Engineer: The target is a DUF3630 domain-containing protein from Alteromonadaceae.

Target sequence: MQQLTTQSLTEALSLSDNGQLMINLPLPATPLAFTRLCEGLGKVFDQPPTELEWGADRAQARYLLPDMDLLLQAEWLCEAMWLTPSGYTQDYQNATEALQALLCRVANE

Starting minibinder: QLVRLSRRRRDFRFYVFLAEQIAERLDELLESASPALRARIEAVREELRAALAEVDEAAGDADRAYALAKERIYGRSYDDLKSIVREIRAQ

Structure prediction before any mutation:
């Protein structure tokens, strides 16, 4: 049984070699487990999750951060979870730069 | 307050991130694929590689890169992965 503490959730985040922000945790088995994971990550990001969606092959949630509109994507066909900006401030040149800034910010908290 | 974002919903890297995960999944499936399924997986991998190369070449034109990535990666490669996974699960 996994503990969804802020520390354990932060430790599960990593930037891949391709610049993707991966969530290195098992895919949730139920909508409730997905909701709890999203709420736990909301504490890491200091913003509650919104627009939670649960589907057959995909689930997603949204975080409205001061500098980016962040999507959490859980993908059962790919067997992976990751974070993608659907938008970010013009201070970033691209999505990867926004994700690097996010990771640095949450890792230093 | 959230600043109004340029290129919101049109950053082609959204689909590039998905493509990377599709590619990794295809590599995993290839390890145990039957000969017929292996050929399908390899064809999808090659098409995805070609799509990524075209997106990279178009990166200087963000709207074009986005449209290309959406069509080739989400509209094609993801559907191909879905079909392959469904076939495996039916076995």
């Amino acid at each position: 049984m996994q503990q969804l503490t802020t520390q354990s959730l932060t430790e599960a985040l990593s930037l891949s070699d391709n610049g993707q922000l991966m969530i290195n945790l098992p895919l949730p088995a139920t909508p409730l487990a997905f909701t709890r994971l999203c709420e736990g990550l909301g504490k890491v990001f200091d913003q509650p999750p919104t627009e939670l969606e649960w589907g057959a092959d995909r689930a997603q949630a949204r975080y409205l951060l001061p500098d980016m509109d962040l999507l959490l994507q859980a993908e059962w066909l790919c067997e992976a979870m990751w974070l993608t900006p659907s938008g970010y401030t013009q201070d970033y040149q691209n999505a990867t730069e926004a994700l690097q800034a996010l990771l640095c910010r949450v890792a230093n908290e | 307050q959230l600043v109004r974002l340029s290129r919101r919903r049109r950053d082609f890297r959204f689909y590039v991130f998905l493509a990377e995960q599709i590619a990794e999944r295809l590599d995993e499936l290839l390890e145990s694929a039957s000969p017929a399924l292996r050929a399908r997986i390899e064809a999808v991998r090659e098409e995805l590689r070609a799509a990524l190369a075209e997106v990279d070449e178009a990166a200087g034109d963000a709207d074009r890169a986005y449209a290309l990535a959406k069509e080739r990666i989400y509209g094609r490669s993801y559907d191909d992965l879905k079909s392959i996974v469904r076939e495996i699960r039916a076995q």

Analyst: All structures and binding effects here come from computation rather than measurement.

Engineer: What does Leu5Asn + Arg9Met do to the binder?

Analyst: The predicted effect is neutral, so the starting design remains the parent sequence. In the binder's opening loop, Leu5 rests against target Gly87 and Tyr88, whereas Asn5 makes a backbone hydrogen bond with target Ser86, perhaps an even trade. Binder Val3 also leaves target Thr89. In helix 1, Arg9 only grazes Ser86, so little is lost when Met9 makes no lasting contact.

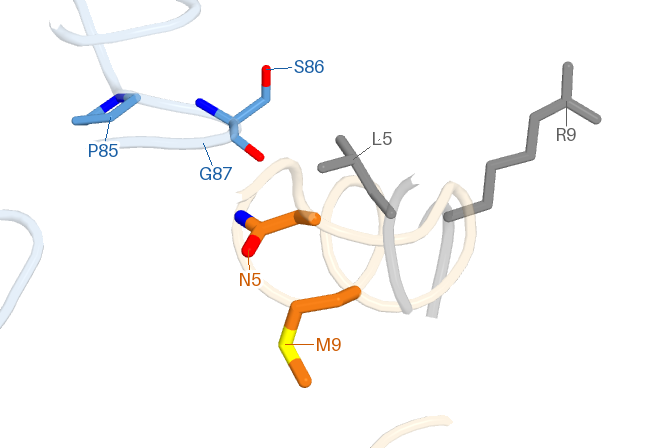
Leu5Asn + Arg9Met near target Pro85, Ser86 and Gly87, with old side chains gray, new ones orange and target residues blue. These views use one predicted model apiece and draw its polar contacts as dashes; a bond that most other predictions lack is treated as absent in the text.

Engineer: And Leu18Ala + Lys82Glu?

Analyst: That variant falls far behind in the prediction, with no reliable pose. In the parent sequence, Leu18 in helix 1 lies against target Trp82, while Lys82 in helix 3 forms a salt bridge with target Asp57 and touches Leu77. Alanine offers less hydrophobic surface and glutamate would face a like charge, so either could be responsible.

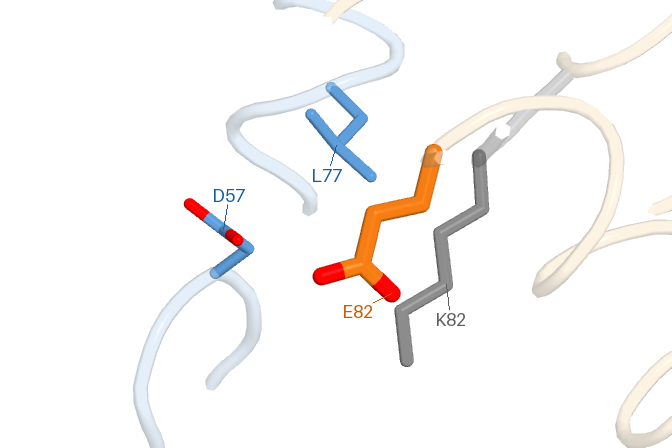
Lys82Glu beside target Asp57 and Leu77.

Engineer: How about Phe14Tyr + Phe17Asp, both in helix 1?

Analyst: The predicted effect is positive, and this becomes the parent sequence. Phe14 contacts target Leu71 and Gln73, while Tyr14 has no stable partner here. Phe17 lies across target Gln20, Thr84 and Ala95; Asp17 keeps the backbone hydrogen bond to Gln20 and adds a hydrogen bond to Thr84. A small polar group may suit that hydroxyl better, though this pair cannot separate the credit.

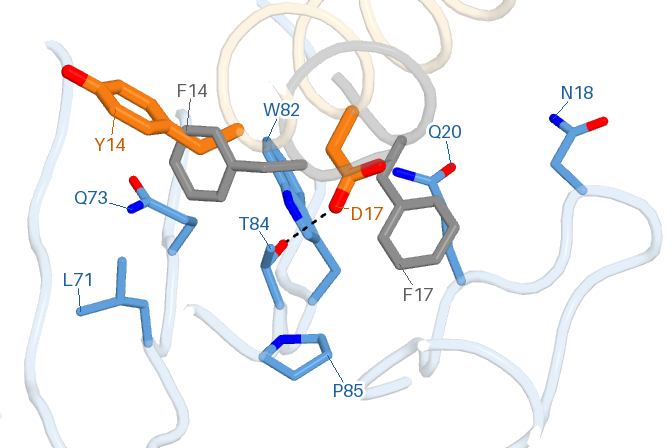
Phe14Tyr + Phe17Asp among target Gln20, Leu71, Gln73 and Thr84.

Engineer: What happens with Tyr78Pro + Leu81Gln in helix 3?

Analyst: They are predicted to weaken binding greatly, and no dependable pose emerges. Tyr78 hydrogen-bonds to target Glu75, and both original residues press against target Leu77. Proline probably disrupts the helix, while glutamine makes a hydrophobic contact polar.

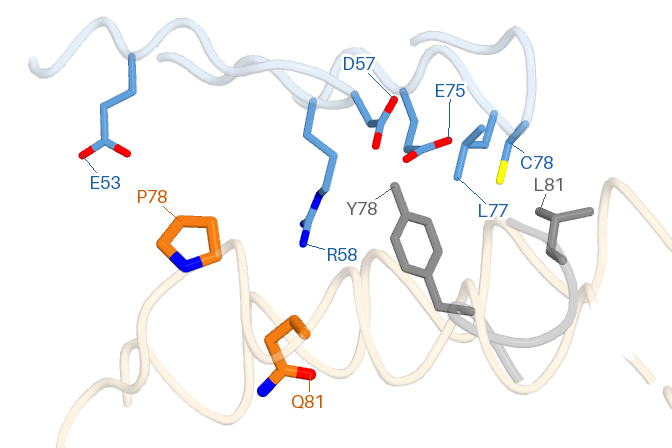
Tyr78Pro + Leu81Gln overlaid on the earlier pose, near target Glu75 and Leu77.

Engineer: Take Ile22Trp + Arg25Tyr, in helix 1.

Analyst: This is far inferior by the score, and its placement is uncertain. Ile22 only brushes target Cys78, but Arg25 forms a salt bridge with target Glu79 and hydrogen-bonds to the Leu77 backbone. Tyrosine cannot supply that charge, and tryptophan may be too bulky.

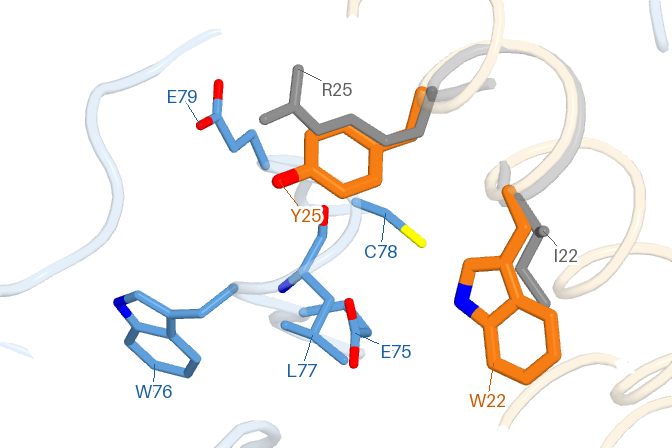
Ile22Trp + Arg25Tyr overlaid on the earlier pose, beside target Leu77, Cys78 and Glu79.

Engineer: What about Asp17Arg alone?

Analyst: It comes out behind in the prediction. Arg17 still touches target Thr84, but the hydrogen bonds Asp17 makes to Thr84 and Gln20 disappear. Binder Gln21 also loses target Gln20 and Met22, although binder Glu20 picks up Gln20. The site seems to prefer a short hydrogen-bond acceptor to a long, positive side chain.

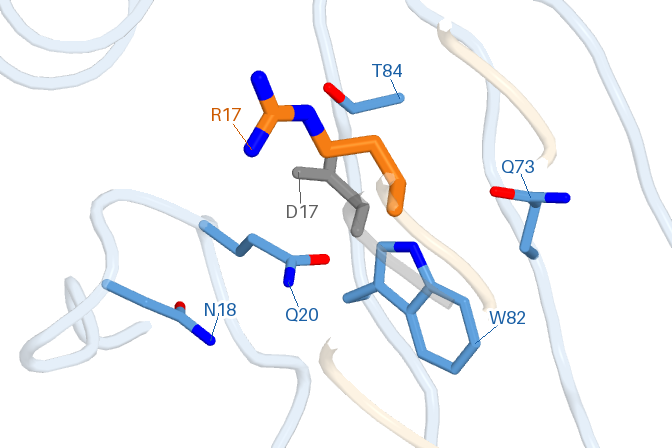
Asp17Arg near target Gln20, Trp82 and Thr84.

Engineer: And Leu2Pro, in the opening loop?

Analyst: It is predicted to strengthen binding and is carried forward. Leu2 hardly reaches target Thr89, whereas Pro2 nestles among target Pro66, Asp67, Met68, Tyr88 and Thr89. The compact, rigid ring may settle the loop into this patch. Binder Arg4, Tyr14 and Asp17 also gain contacts, with target Asp69, Arg58 and Trp82 respectively.

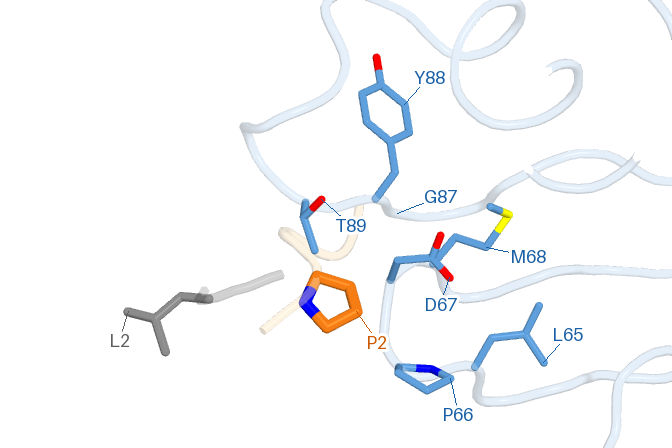
Leu2Pro among target Pro66, Asp67, Met68, Tyr88 and Thr89.

Engineer: How does Gln21Tyr fare?

Analyst: The predicted effect is strongly negative, leaving no trustworthy pose. From helix 1, Gln21 hydrogen-bonds to target Gln20 and fits against target Cys78 and Trp82. A rigid aromatic ring probably cannot reproduce that bond in the same space.

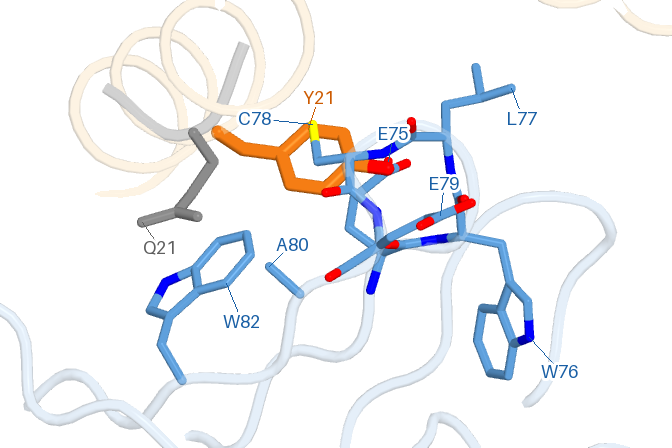
Gln21Tyr overlaid on the earlier pose, near target Cys78, Ala80 and Trp82.

Engineer: Suppose phenylalanine returns, with Asp17Phe.

Analyst: That is far inferior to the parent sequence by the score. Phe17 keeps the backbone bond to target Gln20 but loses the Thr84 hydrogen bond and the Trp82 contact. Despite new contacts elsewhere, binder Pro2 also slips from target Asp67, Met68 and Tyr88. This isolates aspartate's value at 17, plausibly a matter of small size and hydrogen bonding.

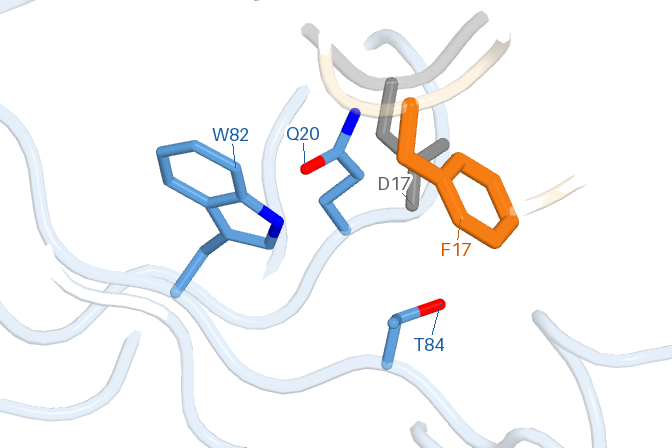
Asp17Phe beside target Gln20, Trp82 and Thr84.

Engineer: What of Arg89Leu, in helix 3?

Analyst: It lands far behind in the prediction, without a credible pose. Arg89 makes only glancing contact with target Trp76, so the contacts do not explain a loss this large.

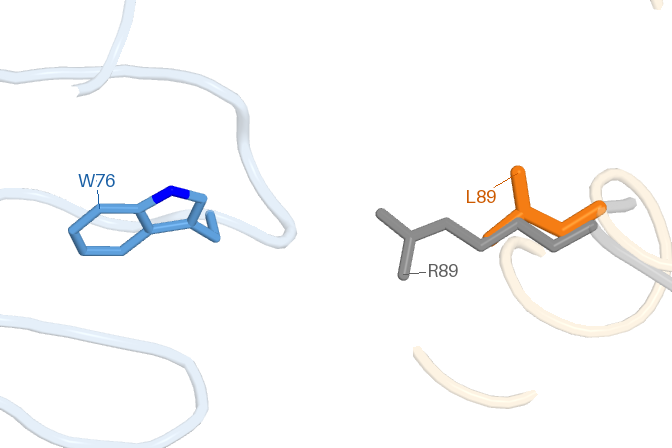
Arg89Leu overlaid on the earlier pose, near target Trp76.

Engineer: And Arg4Glu + Gln21Glu?

Analyst: The predicted effect is negative. In the loop, Arg4 lies against target Leu64 and Asp69; Glu4 holds neither, perhaps repelled by the aspartate. Glu21 stays against target Cys78 and Trp82 but loses the bond to Gln20, possibly because it lacks glutamine's amide donor. Binder Pro2 again loses part of its patch.

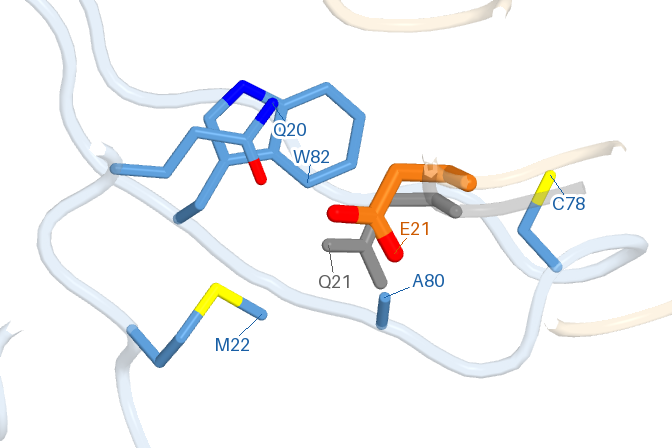
Gln21Glu among target Gln20, Cys78 and Trp82.

Engineer: What does Leu5Asn + Leu18Met give?

Analyst: A large predicted weakening of binding. Leu5 now rests on target Ser86, and Asn5 finds no steady partner. Leu18 touches target Glu75, whereas Met18 meets target Arg58. The binder shifts, and its Pro2 loses contacts. Leu5Asn appeared in a neutral pair earlier, which casts suspicion on methionine, but the parent sequence has changed since then.

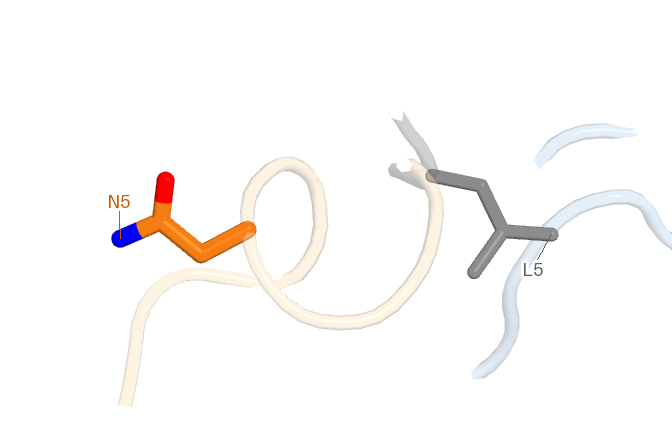
Leu5Asn, with no target residue near enough to be drawn.

Engineer: How about Val3Asn + Gln21Met?

Analyst: By the score, this variant is much inferior. The loop's Val3 shares a backbone hydrogen bond with target Tyr88, which Asn3 loses, and neighbouring Pro2 partly detaches. Met21 contacts target Gln20, Met22, Cys78, Ala80 and Trp82, but makes no hydrogen bond to Gln20. Broader packing apparently fails to offset these losses, whichever matters more.

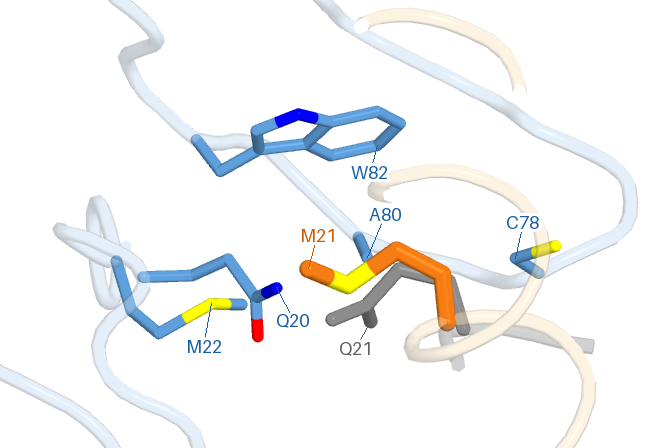
Gln21Met among target Gln20, Met22, Cys78, Ala80 and Trp82.

Engineer: And Arg4His + Lys82Trp?

Analyst: The predicted effect is severely negative, and the pose is unresolved. The pair replaces positive side chains beside target Asp69 and Asp57. Histidine is shorter and mostly neutral, and tryptophan cannot form Lys82's salt bridge, so lost charge pairing is a plausible cause.

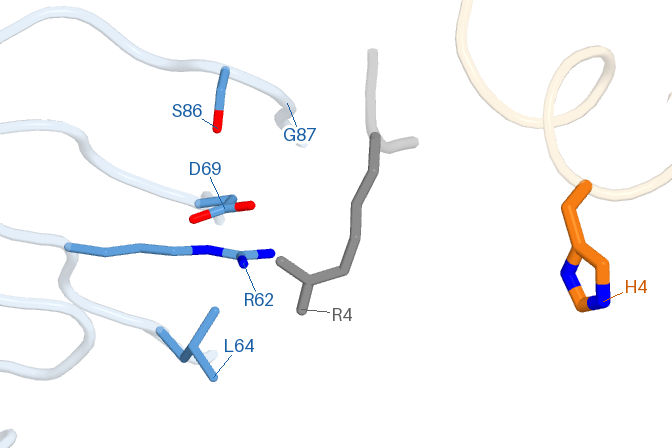
Arg4His overlaid on the earlier pose, near target Arg62, Leu64 and Asp69.

Engineer: What about Glu28Arg, further along helix 1?

Analyst: It comes out ahead in the prediction and joins the parent sequence. Glu28 has no lasting contact, while Arg28 reaches the backbone of target Cys78 with a hydrogen bond. It also removes a negative charge that sat near target Glu79 in the starting design, which may help.

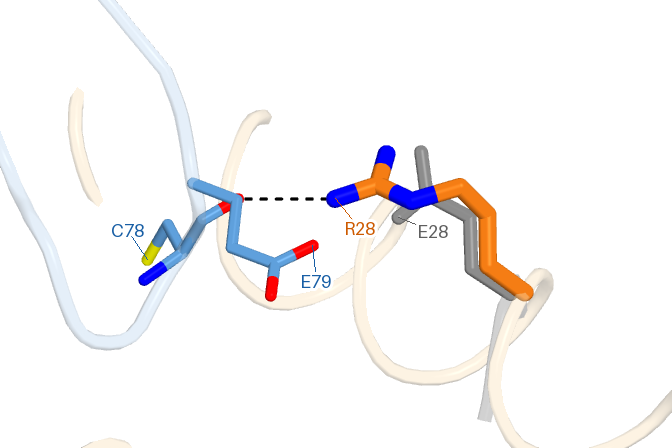
Glu28Arg beside target Cys78 and Glu79.

Engineer: How does Arg10Glu + Lys82Arg compare?

Analyst: It is superior by the score, and both substitutions are kept. In helix 1, Arg10 sits near the like charge of target Arg62. Glu10 forms a salt bridge there, hydrogen-bonds to target Ser86 and touches Leu71. Binder Arg4 also gains a salt bridge with target Glu51. Arg82 preserves lysine's contacts with target Asp57 and Leu77, so the charge reversal is the likelier contributor, though it is not tested alone.

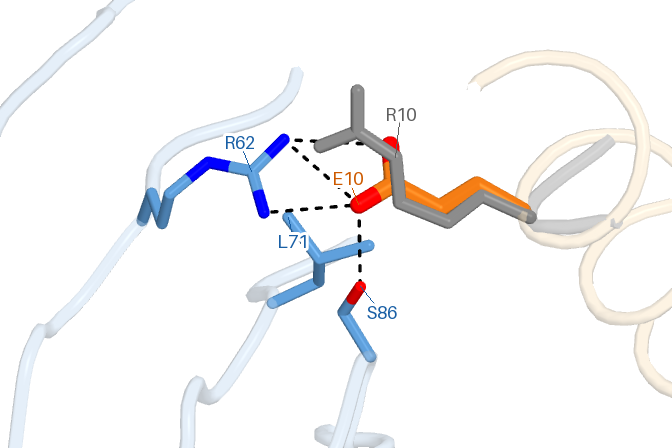
Arg10Glu beside target Arg62, Leu71 and Ser86.

Engineer: And Arg28Met + Tyr78Phe?

Analyst: Together they are predicted to weaken binding sharply. Met28 loses the bond to the backbone of target Cys78. Phe78 still lies against target Glu75 and Leu77 and adds Arg58, but lacks the hydroxyl that bonds to Glu75. The pose moves, and binder Pro2 leaves target Pro66, Asp67 and Met68. Either hydrogen bond may help hold the binder in register.

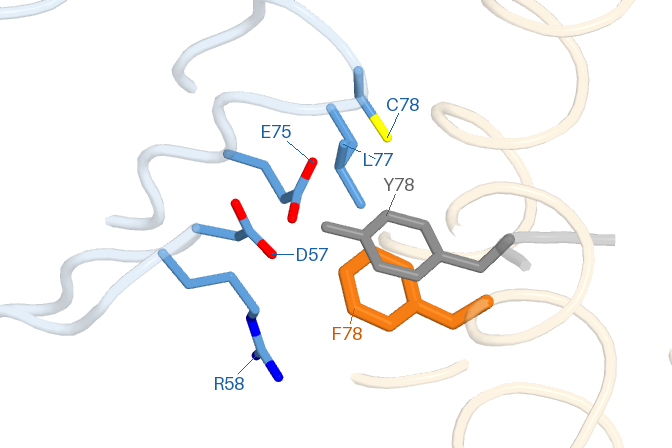
Tyr78Phe near target Arg58, Glu75 and Leu77.

Engineer: What does Tyr14Phe do?

Analyst: It trails far behind in the prediction. Tyr14 contacts target Arg58, Gln73 and Trp82; Phe14 loses Trp82, the binder shifts, and its Pro2 again leaves much of its patch. The hydroxyl appears important, perhaps suiting the polar surroundings, although no hydrogen bond accounts for the effect.

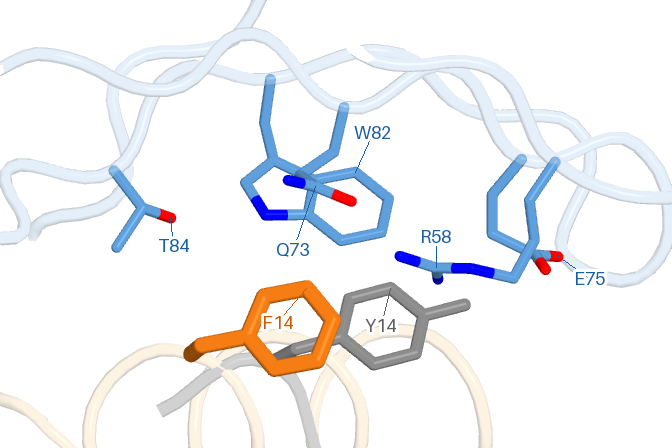
Tyr14Phe among target Arg58, Gln73 and Trp82.

Engineer: Which design is best overall?

Analyst: The one carrying Leu2Pro + Arg10Glu + Phe14Tyr + Phe17Asp + Glu28Arg + Lys82Arg. It is far superior to the start by the score, and its interface is predicted with confidence.

Final sequence: QPVRLSRRREDFRYYVDLAEQIAERLDRLLESASPALRARIEAVREELRAALAEVDEAAGDADRAYALAKERIYGRSYDDLRSIVREIRAQ

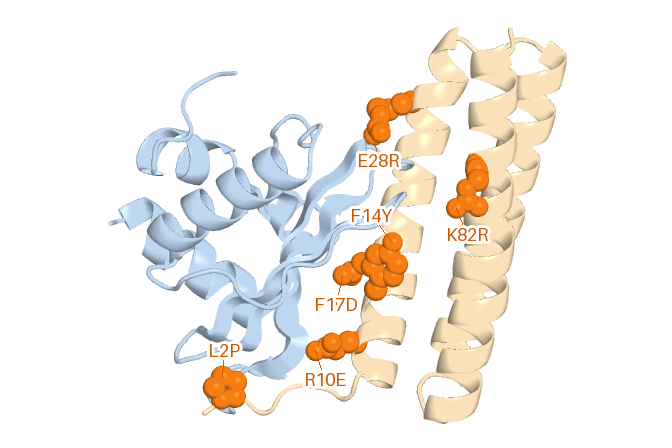
The final complex, with the target pale blue, the binder pale orange and side chains that differ from the start as orange spheres.

Engineer: So what does this target want from a binder?

Analyst: In the binder's opening loop, the predictions favor a compact proline at 2 against target Pro66, Met68 and Tyr88, and arginine at 4 for target Glu51 and Asp69.

Along helix 1, they favor an acid at 10 facing target Arg62, tyrosine at 14, a small acceptor at 17 for target Thr84 and Trp82, and glutamine at 21 for target Gln20. Arginines at 25 and 28 engage target Glu79 and the nearby backbone.

On helix 3, they favor tyrosine at 78 for target Glu75, hydrophobic residues at 81 and 85 against target Leu77, and a positive charge at 82 for target Asp57. Several of these preferences rest on paired substitutions and are less certain.

The predictions argue against bulky residues at 17 or 21, proline within helix 3, replacing Leu18 or Arg89 casually, reversing matched charges, and trading hydrogen-bonding groups for plain hydrophobic ones.